# Side-chain replacements in a minibinder for a Jannaschia protein

A tryptophan on a strand, flanked by helices and loops, was the most distinctive residue of the target site. The target was a dephospho-CoA kinase/protein folding accessory domain-containing protein from Jannaschia, possibly a single domain of it, and the binder was a helical minibinder of 68 residues. Every structure and binding outcome described here was computed rather than measured.

Target sequence: MSDDGLGQAPGRVDLMPHDPRWARAFETETRRLAKVMPPEAWLHHIGSASVPDLAAKPILDLALVARPEHHAALSVGLERSGYAARGERSGLLFIKTRNGRRTHNLHVYSPDAPELGEQIAFRDRLRADRTLRDAYAALKTDLARRVPRGDYAEAKGPIIRAALGR

Starting design: METDDFLFKMFKEKFEQLENSEKYSLKEKYEFTKKPLKSYKPFLSKKDYEKYKKKLEEVEKLYKKEEK

Each round altered the working design, meaning the best one found up to that point, and was judged against it.

## Round 1: F32L

The F32L variant was assessed, and the predicted verdict was strongly beneficial. On the binder's second helix, Phe32 had rested against target Glu40, Arg67 and Pro111, with a backbone hydrogen bond to target Trp42. Leucine preserved all of this, so the contacts did not explain the gain, although a smaller hydrophobic group may have fitted more easily. The replacement was kept.

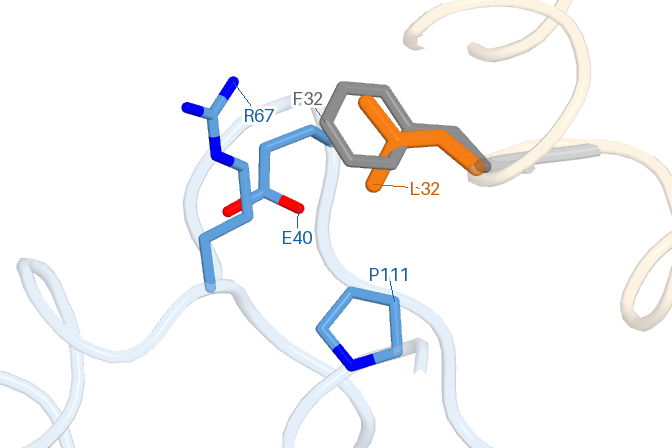
F32L beside target Glu40, Arg67 and Pro111, with the old side chain gray, the new one orange and target residues blue. Each close-up shows one of several predicted models, with close polar atoms joined by dashes; the text follows the consensus of the predictions, so the two can differ.

## Round 2: P36E

With P36E, predicted binding suffered greatly. Pro36, on the binder's second helix, had lain against target Trp42 and His44, whereas the variant could not be placed reliably. A compact, nonpolar ring probably suited this aromatic surface better than a carboxylate, which is costly to strip of water.

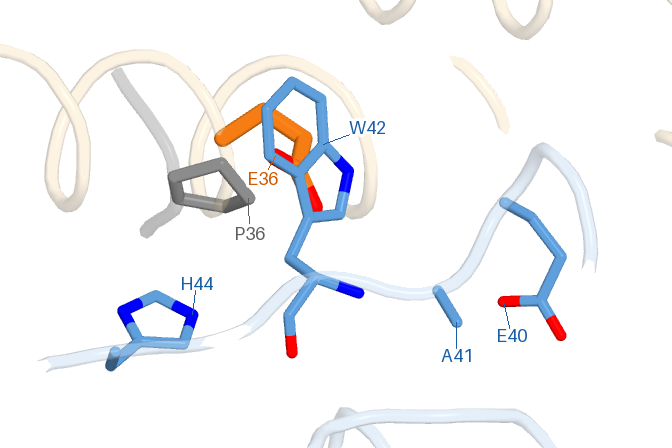
P36E, overlaid on the earlier pose, near target Trp42 and His44.

## Round 3: K55E

Following K55E, the target was predicted to be bound far less well. Lys55, on the binder's third helix, had made no lasting contact with the target, yet the variant's position became uncertain. The contacts offered no explanation, though reversing the charge might have disturbed the binder's own fold.

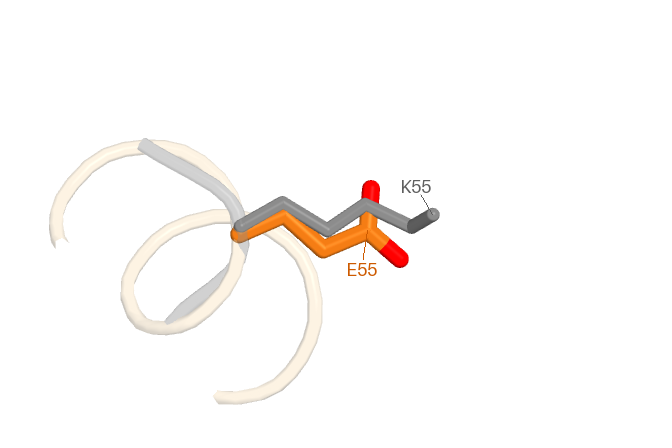
K55E, overlaid on the earlier pose, with no target residue close enough to draw.

## Round 4: F6T

When F6T was made, modelled recognition of the target deteriorated sharply. Phe6, on the binder's first helix, had covered target Glu27, Thr30 and Arg31. Threonine reached only Glu27, to which it formed a hydrogen bond, and binder Thr3 also settled against that residue. These additions apparently could not make up for a broad ring lying along the target helix.

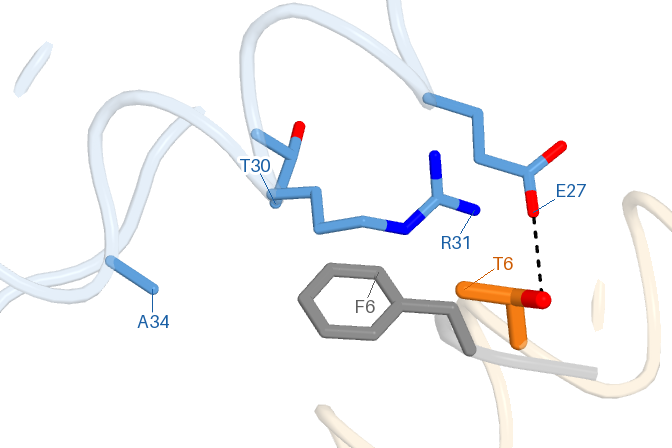
F6T beside target Glu27, Thr30 and Arg31.

## Round 5: M10A and K35R

Together, M10A and K35R made for a worse predicted binder. On the binder's first helix, alanine lost the contact that Met10 had made with target Thr30. On the second, Lys35 had leaned on target Leu116 and Ile120; arginine kept Leu116, gave up Ile120 and formed hydrogen bonds to the backbone of target Pro111 and Ala113. Lost nonpolar contact may have outweighed those bonds, but neither replacement could be blamed alone.

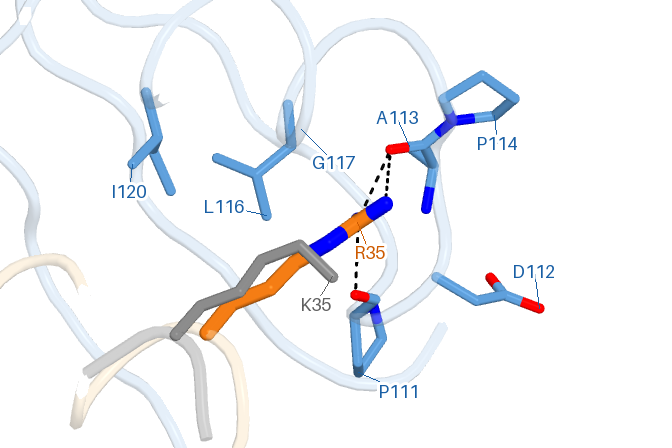
K35R near target Pro111, Ala113, Leu116 and Ile120.

## Round 6: K14E and Q17L

Carrying K14E and Q17L, the binder was expected to bind far worse than the working design. Both lay on its first helix, where Gln17 had only grazed target Pro39. Lys14 had lain across target Trp42 and donated hydrogen bonds to the backbone of target Pro38, Pro39 and Ala41. No dependable complex emerged. Glutamate cannot donate such bonds, which made it the likelier cause, although the two effects were not separated.

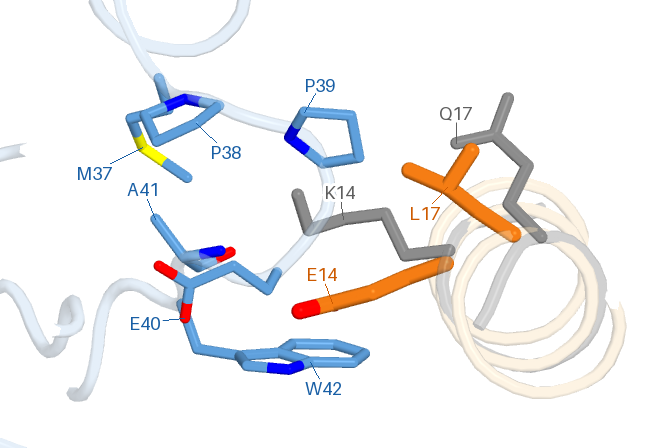
K14E and Q17L, overlaid on the earlier pose, near target Pro38, Pro39, Ala41 and Trp42.

## Round 7: K14R

The verdict computed for K14R was strongly detrimental. Arginine retained the positive charge of binder Lys14, yet the variant had no well-defined placement. This suggested that charge was not enough, and that lysine's compact ammonium group fitted the backbone carbonyls of the target loop better than a broad, flat guanidinium group.

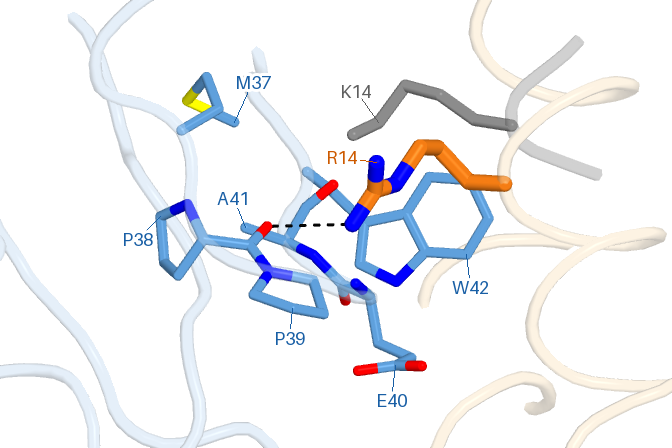
K14R beside target Pro38, Pro39, Ala41 and Trp42.

## Round 8: P42W

As for P42W, modelled binding suffered severely. Pro42, on the binder's second helix, had merely brushed target Arg127, and the tryptophan variant could not be positioned with confidence. So slight a contact explained little, but the large ring may have crowded the interface edge, or the helix may have needed proline to hold its shape.

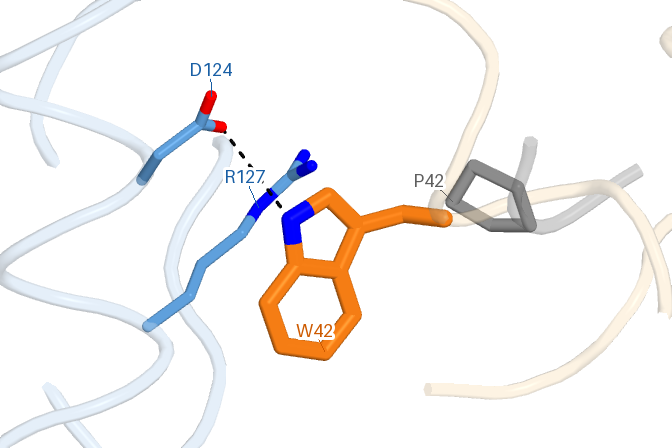
P42W near target Asp124 and Arg127.

## Round 9: Y40V

After Y40V, the target was expected to be bound much more weakly. Tyr40, on the binder's second helix, had set its ring against target Trp42 and formed a hydrogen bond to the backbone of target Leu43. The variant found no reliable arrangement, plausibly because valine has neither the reach nor the hydroxyl group needed to engage that strand.

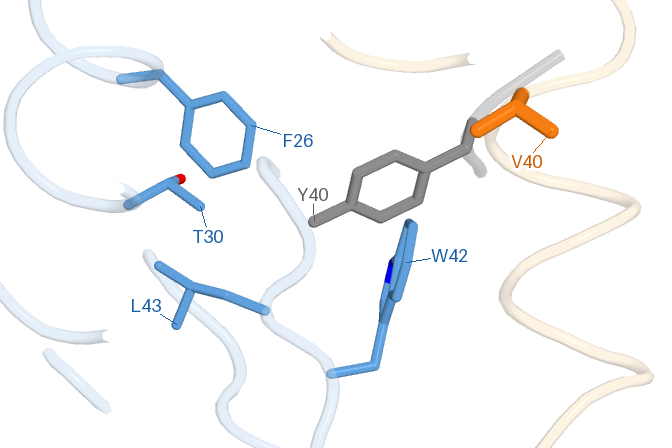
Y40V beside target Trp42 and Leu43.

## Round 10: D4E and E28Y

Once D4E and E28Y were introduced, predicted recognition declined steeply. Binder Asp4, on the first helix, had formed a salt bridge with target Arg31, and binder Glu28, on the second, another with target Arg67. The variant's placement was doubtful. Tyrosine removed a charge while glutamate only lengthened an acid, so suspicion fell on E28Y, though neither was tried alone.

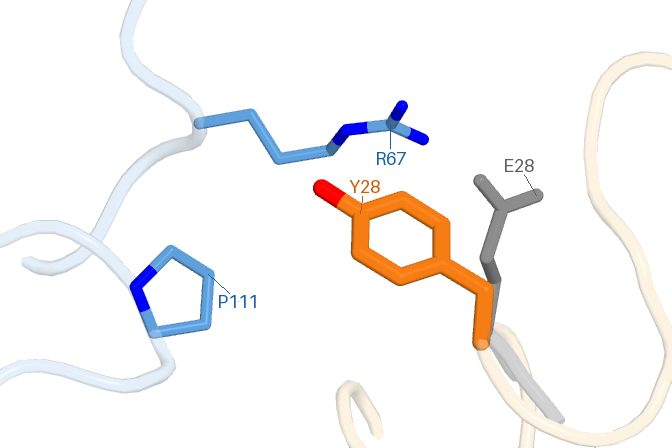
E28Y, overlaid on the earlier pose, near target Arg67 and Pro111.

## Round 11: L7D

Against the target, L7D made for a much poorer modelled binder. Leu7, on the binder's first helix, had nestled among target Phe26, Glu27 and Thr30, and no convincing complex was obtained without it. Aspartate presumably both removed hydrophobic cover and brought a negative charge close to target Glu27.

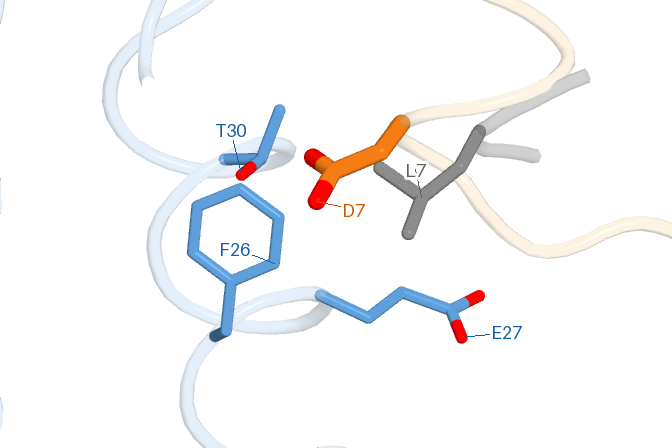
L7D, overlaid on the earlier pose, beside target Phe26, Glu27 and Thr30.

## Round 12: M10V and K14Q

Bearing M10V and K14Q, the binder was predicted to bind far worse, and its position on the target was unresolved. Valine was shorter than binder Met10, which had reached target Thr30, and glutamine lacked the charged tip with which binder Lys14 had held the target loop. Either could have been responsible, although the result agreed with the earlier losses at Lys14.

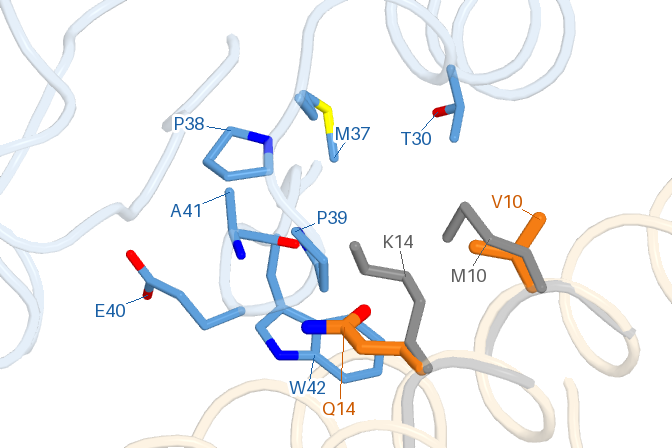
K14Q and M10V, overlaid on the earlier pose, near target Thr30, Pro39, Ala41 and Trp42.

## Round 13: K35N

On evaluation, K35N was predicted to be beneficial. Binder Lys35 had touched target Leu116 and Ile120, whereas asparagine touched only Ile120. Binder Lys38 also came to rest on Ile120 but lost its salt bridge with target Asp124, and binder Lys14 lost its bond to target Pro38. This mixed exchange did not clearly explain the gain; perhaps a short, neutral side chain sat more comfortably by the hydrophobic patch. The replacement was carried forward.

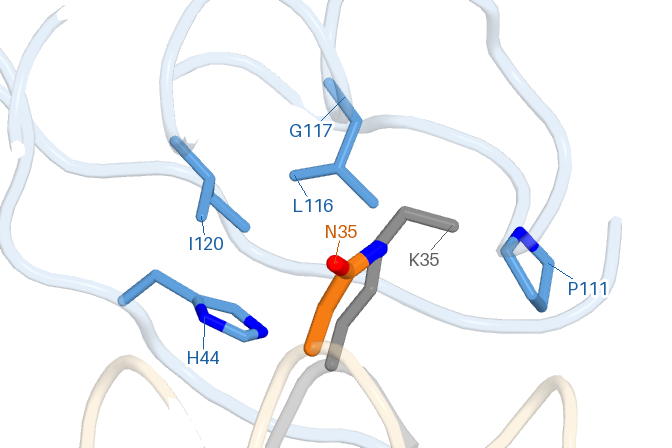
K35N near target Leu116 and Ile120.

## Round 14: L18I and E28D

With L18I and E28D, predicted binding improved. Leu18, on the binder's first helix, had no persistent target contact in the working design, but isoleucine met target Glu40 and Trp42. Aspartate kept the salt bridge from binder position 28 to target Arg67. Binder Tyr24 gained contact and a hydrogen bond with target Glu40, and binder Leu32 regained its backbone bond to target Trp42. The pair seemed to seat the binder more closely, and both were kept, with the credit undivided.

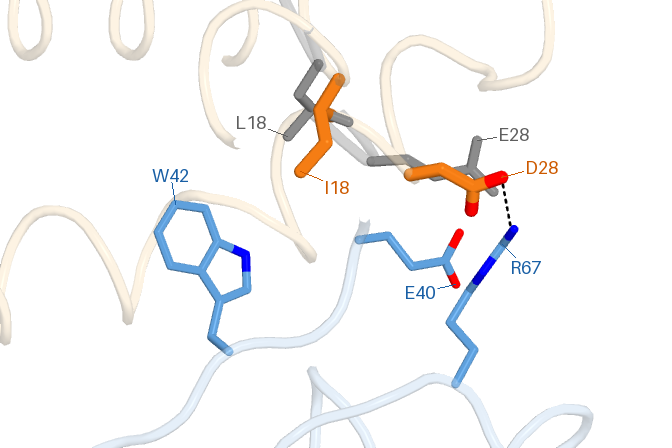
L18I and E28D beside target Glu40, Trp42 and Arg67.

## Round 15: F11E

Following F11E, the target was predicted to be bound far worse than by the working design. Phe11, on the binder's first helix, had pressed against target Trp42, and the variant could not be located with any certainty. Exchanging an aromatic partner for a charge probably removed hydrophobic contact from the middle of the interface.

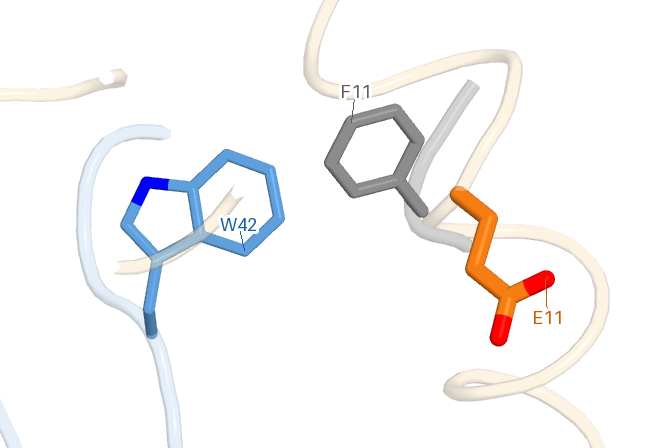
F11E, overlaid on the earlier pose, beside target Trp42.

## Round 16: L26N

When L26N was made, modelled recognition continued essentially unaltered. Neither side chain at this position on the binder's second helix engaged the target consistently, which probably accounted for the tolerance. Binder Phe43 lost its contact with target Phe26 at no evident cost. The replacement was not adopted.

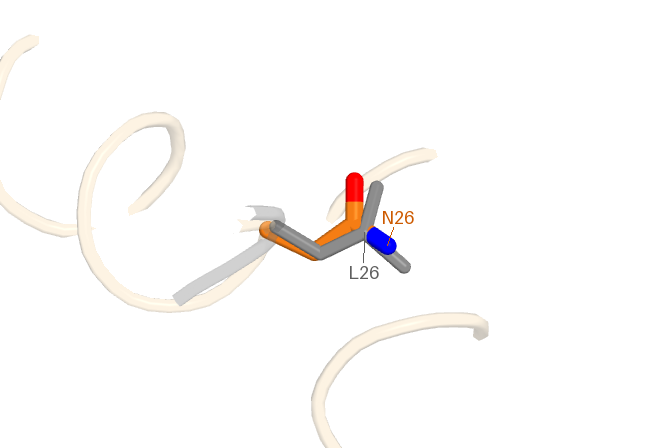
L26N, with no target residue close enough to draw.

## Round 17: L32K

The L32K replacement made for a far worse predicted binder. Binder Leu32 had sat among target Glu40, Arg67 and Pro111, and the lysine variant had no trustworthy binding mode. Although target Glu40 offered an opposite charge, partly burying lysine near target Arg67 was probably unfavorable. Both better-tolerated residues at this position, phenylalanine and leucine, were hydrophobic.

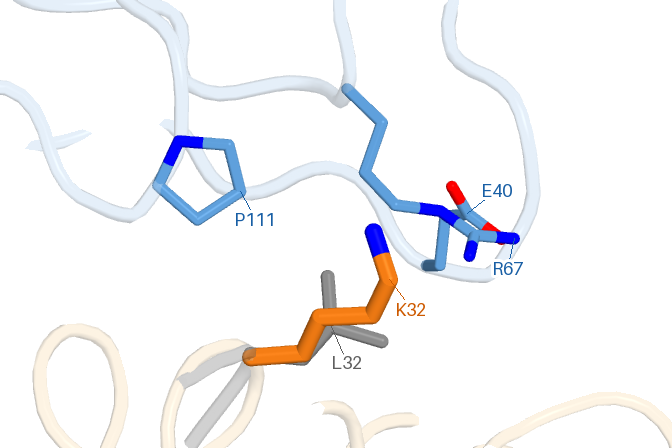
L32K, overlaid on the earlier pose, near target Glu40, Arg67 and Pro111.

## The resulting design

The best design overall came from round 14 and combined F32L, K35N, L18I and E28D. It was predicted to bind far better than the starting design, with a confidently modelled interface.

Final design: METDDFLFKMFKEKFEQIENSEKYSLKDKYELTKNPLKSYKPFLSKKDYEKYKKKLEEVEKLYKKEEK

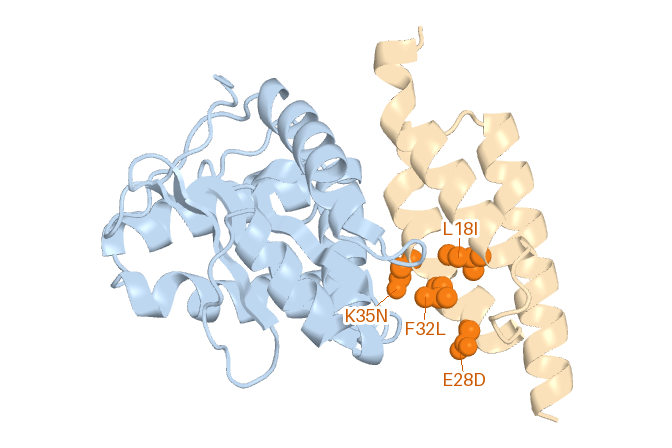
The whole final complex, with the target pale blue, the binder pale orange and side chains that differ from the start as orange spheres.

## What the predictions favored

The predictions favored surrounding target Trp42 with binder Phe11, Pro36 and Tyr40, the last also bonding to the strand's backbone, and with Lys14 reaching the adjacent loop. Along the target helix bearing Phe26, Glu27 and Thr30, they favored large hydrophobic residues at binder positions 6 and 7. Leucine was preferred at binder position 32, and short, neutral asparagine at 35. Support for binder Met10, Ile18 and an acid at 28 facing target Arg67 came only from paired replacements. Binder Ser39, which formed hydrogen bonds to target His44 and Arg123, and Tyr24 went untested.

The predictions disfavored charges at binder positions 7, 11, 32 and 36, small substitutes for the aromatic rings at 6 and 40, and every replacement tried for Lys14, even arginine. They also favored retaining binder Pro42 and Lys55, a reminder that residues with little or no target contact were not necessarily free to change.